# Binding a Fis family regulator with a helical minibinder

The target, a Fis family transcriptional regulator from Lachnospiraceae, poses a problem of mixed chemistry. Its site combines a loop containing prolines and other nonpolar residues, exposed backbone groups, and several basic side chains. A binder must cover nonpolar surface while compensating polar groups for the water they lose.

Target sequence: MKGKHRVIVSTKRLKYDFEIRRNITIIQGDSATGKTTLVDMIREAVNNPSGASVDLVCDKKCFVLDGTLWKEQLAAVSDSIVFIDEGNEFIKTIEFSKFIQNTDNYYVIVTRESLPALPYSVEEIYGIKTSGKYGRLEQKFNEFYRI

Starting minibinder, 87 residues: QEINLEKLSDDEILKLIEKNMKKVLKKQSKKTKKEIRKILKEIIKKASYKDLDYFLYKVKYLAKEDDLEDPLQHVKFAFNNYVDEDD

In silico complex, binder last:
């Protein structure tokens, strides 16, 4: 499945505005805590839409996939942008690779590890850069990830 | 050692990819092999050389792990990640 989908997620203090261009997007995390601010903001917006202090604008539904029941969670998700934060070991498995190949979702995966089972594009590997109130995705073409 | 794909013809790149998928392709019907080859030709024509290099590496990795059970679906999915535009 292919198309470009803009994602705008913001609080009073921080705004991310980026575009999902391919089925798989890799983000190298932005802090040492193992939880990415971007993904936390998405999670807050989707879990508390009427009372959230986080605003989310996107033409696709967004979903945060987390934990050992990932397969059951994904079974109910279609035509969505699925965010997966650091620390989710299931992204390394062949089972995950096989499962998502038969889905109609976009995947935004935060990891610093190589995922050789996933056919992601080298052009869709990003870092996060924050300047003032704005966070952005910055492309990283990296020969270091040839593994 | 890295092979410089920019110095190879499209047909040479196709042969190289198929060589690395040899064990997996042996398990596929003639019809399925033909469809895989068709998709591989489109990937080679449209994807960047960096993505082709990564595709070759990842296919080799999956073949080594004996985990490329559905190569047709894999190349279809790879096409959607490596090709920047839809027709």
């Amino acid at each position: 499945m292919k198309g470009k989908h803009r994602v705008i997620v913001s609080t009073k203090r921080l705004k991310y505005d980026f575009e999902i261009r391919r089925n798989i997007t890799i983000i190298q995390g932005d802090s040492a805590t193992g939880k990415t601010t971007l993904v936390d903001m998405i999670r807050e917006a989707v879990n508390n839409p009427s009372g959230a202090s986080v605003d989310l604008v996107c033409d696709k539904k967004c979903f945060v996939l987390d934990g050992t029941l990932w397969k059951e969670q994904l079974a109910a998700v279609s035509d969505s942008i699925v965010f997966i934060d650091e620390g989710n070991e299931f992204i390394k498995t062949i089972e995950f690779s096989k499962f998502i190949q038969n889905t109609d979702n976009y995947y935004v995966i935060v990891t610093r590890e190589s995922l050789p089972a996933l056919p992601y594009s080298v052009e869709e590997i990003y870092g996060i850069k924050t300047s003032g109130k704005y966070g952005r995705l910055e492309q990283k073409f990296n020969e270091f990830y040839r593994i | 050692q890295e092979i410089n794909l920019e110095k190879l013809s499209d047909d040479e790149i196709l042969k190289l990819i198929e060589k690395n998928m040899k064990k997996v392709l042996k398990k596929q019907s003639k019809k399925t092999k033909k469809e895989i080859r068709k998709i591989l030709k489109e990937i080679i024509k449209k994807a960047s050389y960096k993505d082709l290099d990564y595709f070759l590496y990842k296919v080799k990795y999956l073949a080594k792990e004996d985990d490329l059970e559905d190569p047709l679906q894999h190349v279809k999915f790879a096409f959607n990640n490596y090709v920047d535009e839809d027709d």

All structures and binding outcomes here are computed, and none has been measured. Each candidate carries one or more swaps and is compared with the working design, the best one so far. Residues belong to the binder unless labelled as the target's.

## Y61→I

Predicted affinity holds steady with Y61→I, and the swap is not kept. Both side chains reach from helix 3 to target P116, suggesting that this contact needs nonpolar surface but not necessarily a ring.

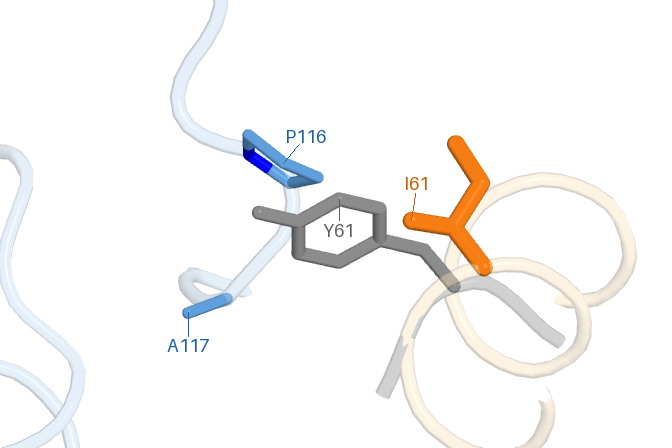
Y61→I beside target P116 and A117, with the old side chain gray, the new one orange and target residues blue. Here and below, any dashes link polar atoms that lie close in one sampled model; the description keeps to bonds found in a majority of the models.

## Y54→F

Y54→F has a neutral predicted effect. The helix 3 tyrosine lies against target V122 and R146. Phenylalanine, lacking the hydroxyl, meets target Y120, V122 and Y145, while D53 loses its salt bridge to target R146. These changes may offset one another, and tyrosine stays.

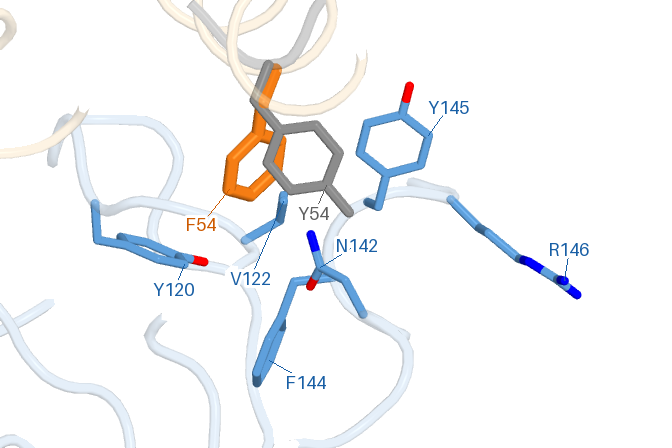
Y54→F among target Y120, V122, Y145 and R146.

## D67→E and Y82→W

With D67→E and Y82→W, the modelled interaction gets much weaker, so neither is kept. In the working design, loop residue D67 touches target I94, and Y82 on helix 4 rests against target P119 and S121. Both replacements are larger, but the candidate cannot be placed reliably, so crowding is only a guess.

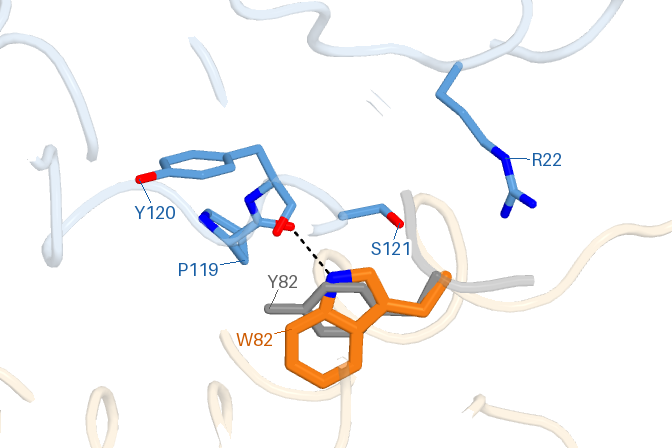
Y82→W near target R22, P119, Y120 and S121.

## Y82→W

Y82→W alone gives a poorer predicted binder and is dropped. Its placement is again uncertain, though the larger indole may fit badly where tyrosine meets target P119 and S121. The loss is smaller than for the pair, suggesting that D67→E adds a cost there.

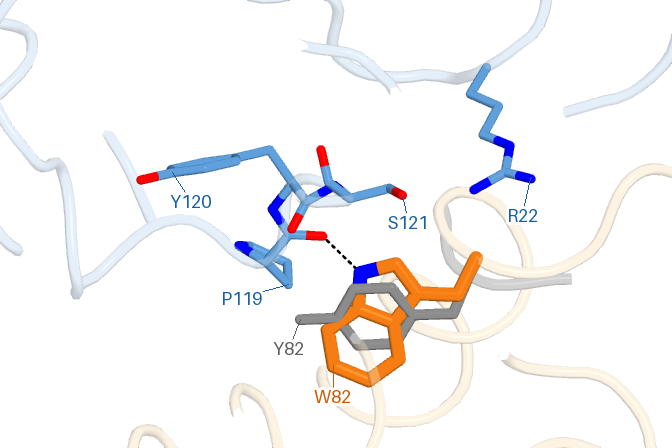
The single swap Y82→W with target R22, P119, Y120 and S121.

## H74→D and E85→A

Predicted affinity decreases with H74→D and E85→A, and both are discarded. H74 on helix 4 contacts target P119 and hydrogen-bonds through its backbone to target Q101, whereas E85 in the tail only grazes target K2. A carboxylate beside proline could be costly to desolvate, but there is no dependable structure, and neither swap is isolated.

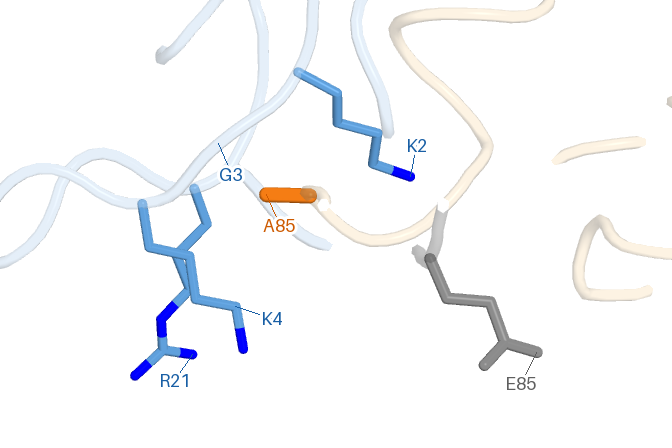
E85→A overlaid on the working design's pose, near target K2, K4 and R21.

## Y57→R

Y57→R leaves the modelled interaction about as strong and is not adopted. Tyrosine on helix 3 leans on target I147 and hydrogen-bonds to its backbone, while arginine hardly reaches it. The D53 salt bridge also goes, but new hydrogen bonds, from S48 to target E123 and from Y54 and K58 to the target backbone, may compensate.

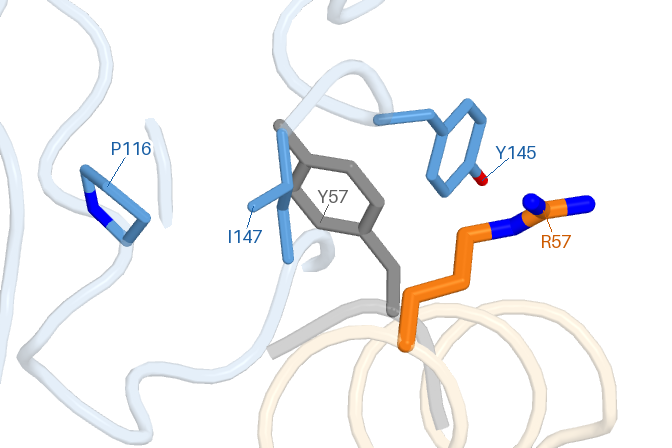
Y57→R beside target P116, Y145 and I147.

## L62→V and F77→L

The predicted effect of L62→V with F77→L is negative, and the pair is dropped. Valine on helix 3 preserves the contact with target A117. On helix 4, F77 spans target N23, I24, I100, Q101 and P119, but leucine misses both isoleucines. Q73 also loses its hydrogen bond to the backbone of target Q101. Underfilling of the nonpolar patch is plausible, although the swaps are not separated.

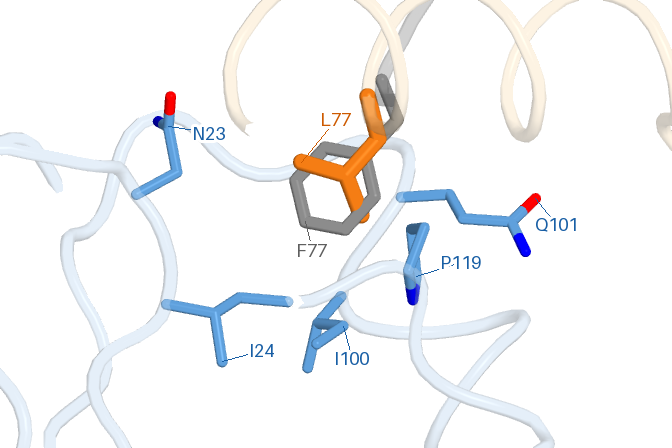
F77→L among target N23, I24, I100, Q101 and P119.

## E69→A

E69→A makes little difference to predicted affinity, so glutamate remains. Its salt bridge from the loop to target K98 disappears, and alanine makes no lasting contact. Ion pairs exposed to water often contribute little, which may apply here.

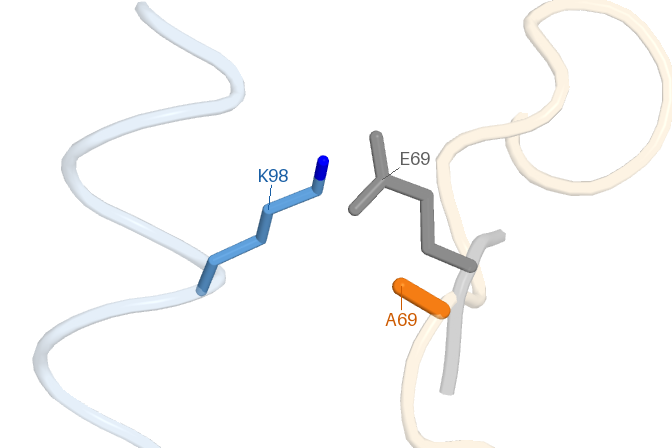
E69→A near target K98.

## D53→A

The D53→A candidate is a comparable predicted binder and is not carried forward. This helix 3 position trades its salt bridge with target R146 for contact with target Y145, so the ion pair appears dispensable.

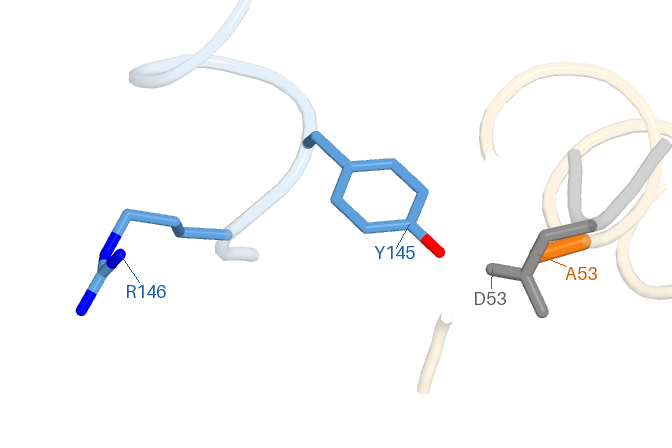
D53→A beside target Y145 and R146.

## D67→G, D84→E and D86→E

Combining D67→G, D84→E and D86→E sharply decreases predicted affinity, and none is kept. Glycine removes the side chain that touches target I94, and glutamate lengthens the one pairing with target R22. D86 has no stable partner to lose. Loop flexibility or altered salt bridge geometry could matter, but the candidate's pose is too uncertain to tell.

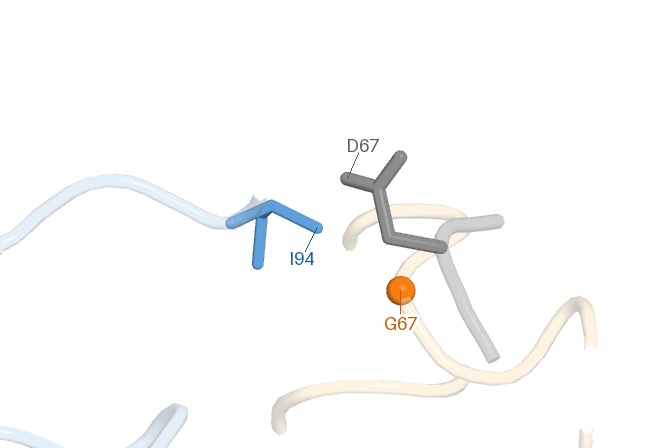
D67→G overlaid on the working design's pose, near target I94.

## D53→E

With D53→E, the modelled interaction gets stronger, and this candidate becomes the working design. Glutamate gives up the salt bridge to target R146 and finds no steady replacement, so the contacts do not explain the gain. It favors helices more than aspartate does, but so does alanine, which brings no predicted benefit.

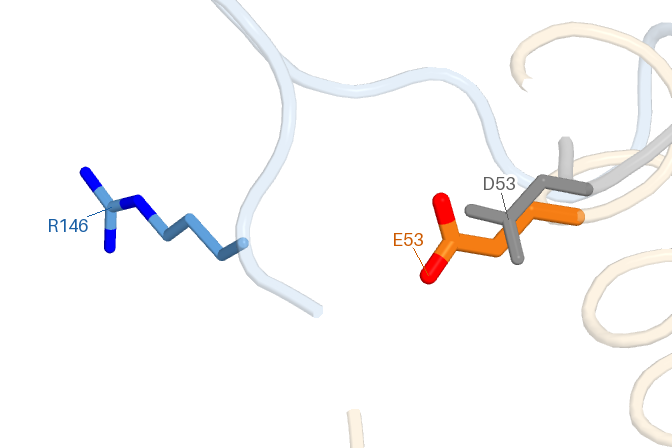
D53→E near target R146.

## K58→N and H74→L

Predicted affinity increases with K58→N and H74→L, and both join the working design. On helix 3, lysine hydrogen-bonds to the backbone of target L115 and L118. Asparagine instead bonds to that of target P116 and A117 and touches target P119, while Y54 takes over lysine's former backbone partners. S48 gains a hydrogen bond to target E123.

Leucine at 74 loses the hydrogen bond to target Q101 but stays against target P119. A neutral amide and a hydrocarbon may suit this uncharged target loop, though the credit belongs to the pair.

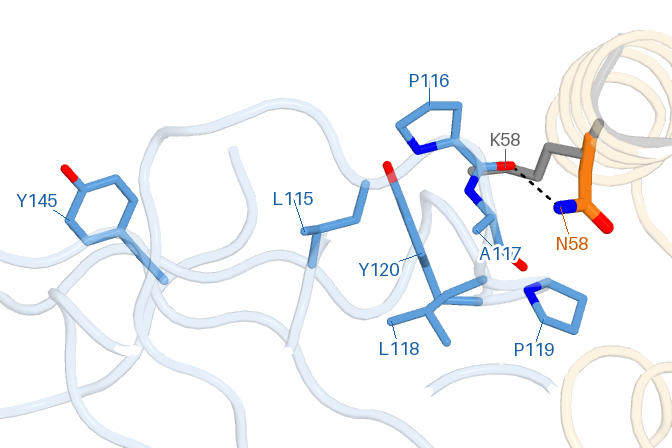
K58→N beside target L115, P116, A117, L118 and P119.

## L62→Y, Y82→H and D86→T

The candidate with L62→Y, Y82→H and D86→T is a much poorer predicted binder and is set aside. In the working design, L62 contacts target I94 and A117, Y82 hydrogen-bonds to the backbone of target P119 and Y120, and D86 brushes target M1. Histidine may be too short to reproduce those bonds, but no reliable pose is available to check.

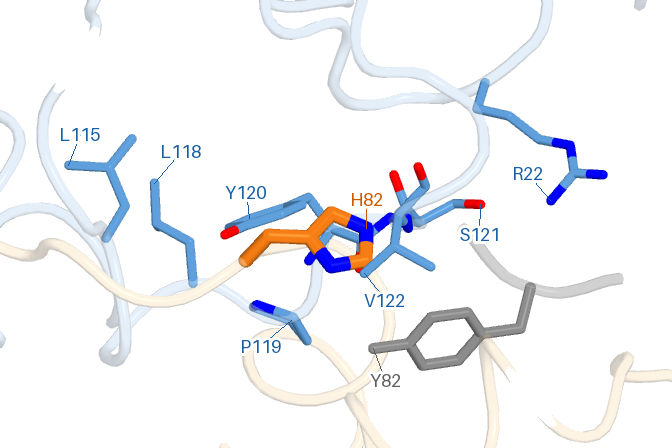
Y82→H overlaid on the working design's pose, near target P119, Y120 and S121.

## A63→M, D66→G and D70→N

Together, A63→M, D66→G and D70→N have a positive predicted effect and are carried forward. These positions, in helix 3 and the following loop, make no persistent target contact before or after. Nearby, however, D67 gains packing against target K98, and L74 against target Q101. Changed loop shape or reduced negative charge may help these neighbors settle.

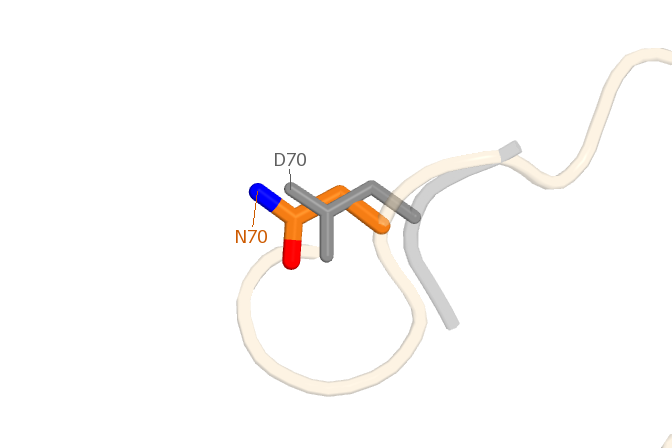
D70→N, with no target residue close enough to draw.

## N80→D

Predicted affinity is essentially unchanged by N80→D, so asparagine stays. It only skims target M1, R22 and N23 from helix 4, whereas aspartate rests on target M1 and hydrogen-bonds to its backbone. Lost contacts between F55 and target P119, and between N81 and target Y120, may cancel that gain.

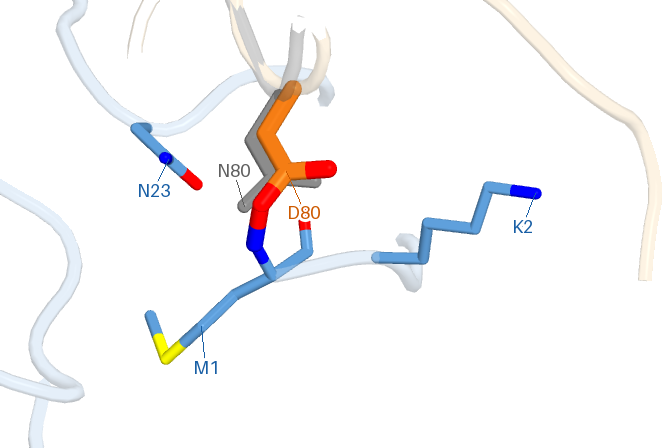
N80→D near target M1, K2 and N23.

## D51→I, L62→Y and E85→Q

D51→I, L62→Y and E85→Q make the modelled interaction far weaker and are discarded. On helix 3, D51 hydrogen-bonds to target S121 and the backbone of target V122, while isoleucine merely touches target E123. Y62 keeps leucine's contacts and adds hydrogen bonds to target S97, Q101 and A117. Position 85 remains marginal.

The binder shifts, and F55, D67 and Q73 lose contacts. The new bonds apparently do not repay the wider disruption, whichever swap causes it.

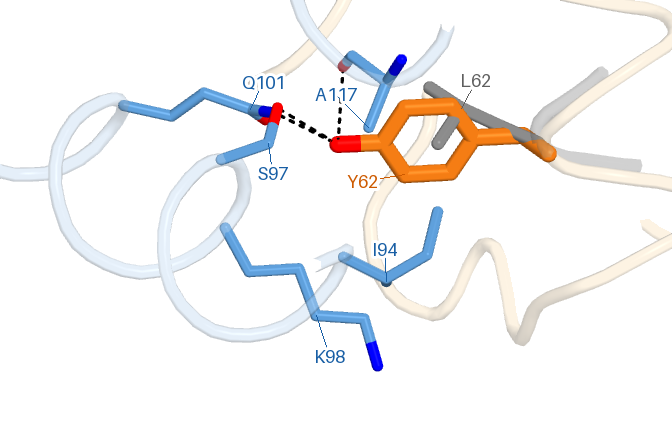
L62→Y among target I94, S97, K98, Q101 and A117.

## Y61→I, E69→D and Y82→S

A large decrease in predicted affinity follows Y61→I, E69→D and Y82→S, so the working design stands. Y61 now covers target I94, P116 and A117, so its earlier tolerance of isoleucine may no longer hold. Aspartate shortens the partner of target K98, and serine removes the ring lying along target P119 to S121. With the new placement unresolved, any of these could contribute.

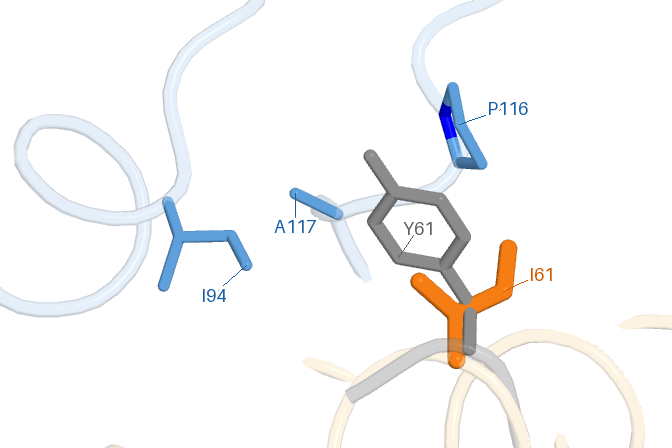
Y61→I overlaid on the working design's pose, near target I94, P116 and A117.

## A78→I, N81→Y and D84→L

For A78→I, N81→Y and D84→L, the predicted effect is strongly negative, and all are dropped. On helix 4, I78 makes fuller contact with target P119, but Y81 loses asparagine's hydrogen bonds to target R22, N23 and I24. L84 touches target K2 in place of salt bridges to target R21 and R22, and D67 disengages from target K98. Added bulk seems a poor substitute for these polar contacts.

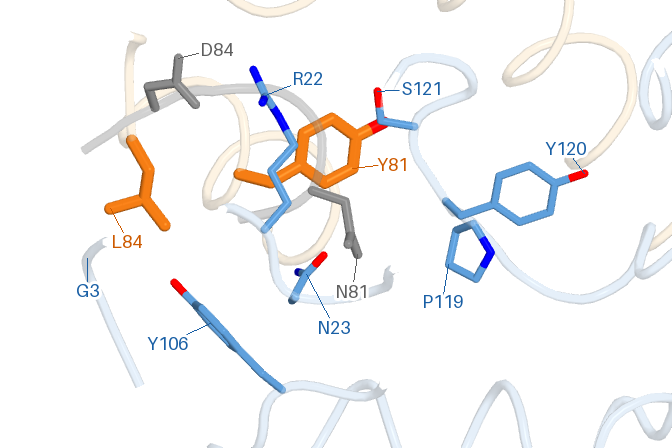
N81→Y and D84→L near target R22, N23, Y120 and S121.

## V83→E and D86→K

The tail swaps V83→E and D86→K weaken the modelled interaction and are not kept. Valine scarcely meets target R22, whereas E83 bonds to it through its own backbone and contacts target M1. Lysine loses aspartate's faint contact with target K4, possibly through charge repulsion. Y54 and F55 also leave target P119, and L74 leaves target Q101, which may outweigh the new contacts.

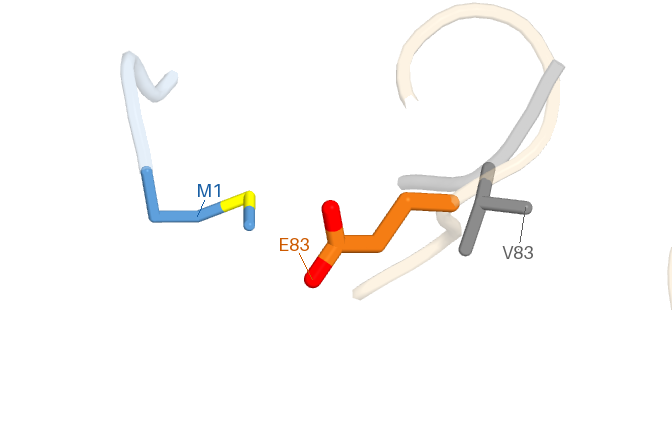
V83→E beside target M1.

## The resulting design

The best design carries D53→E, K58→N, A63→M, D66→G, D70→N and H74→L. It is a far better predicted binder than the start, with a confidently modelled interface.

Final sequence: QEINLEKLSDDEILKLIEKNMKKVLKKQSKKTKKEIRKILKEIIKKASYKDLEYFLYNVKYLMKEGDLENPLQLVKFAFNNYVDEDD

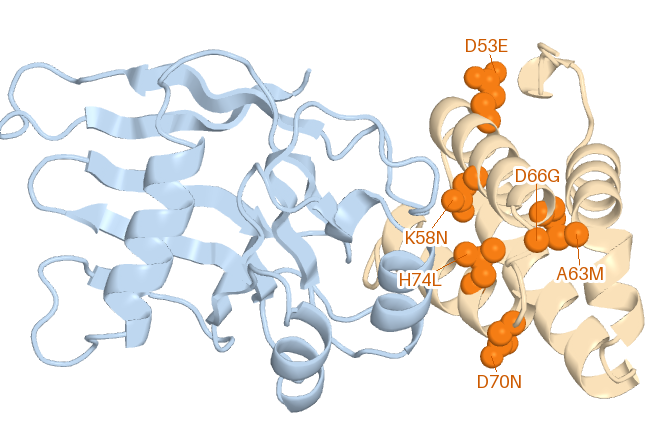
The whole final complex, with the target pale blue, the binder pale orange and side chains that differ from the start as orange spheres.

## What this target wants from a binder

The predictions favor covering the target loop from L115 to V122 while hydrogen-bonding to its backbone. Tyrosines at 54 and 82 do both, as does a neutral amide at 58, with leucine at 74 alongside and aspartate at 51 adding hydrogen bonds. Y61 and L62 supply nonpolar surface for target I94 and A117, and an aromatic ring at 77 reaches target I24 and I100. An amide at 81 engages the backbone of target N23 and I24, while aspartates at 67 and 84 face the target's basic residues.

The clearest swap to avoid is tryptophan at 82. Evidence from combined swaps also argues against other replacements there, shrinking 77, changing 67, tyrosine at 62, an acid at 74, and replacing the polar side chains at 51, 81 or 84 with hydrophobic bulk. Salt bridges at 53 and 69 appear optional where tested, and positions outside the interface can still increase predicted affinity.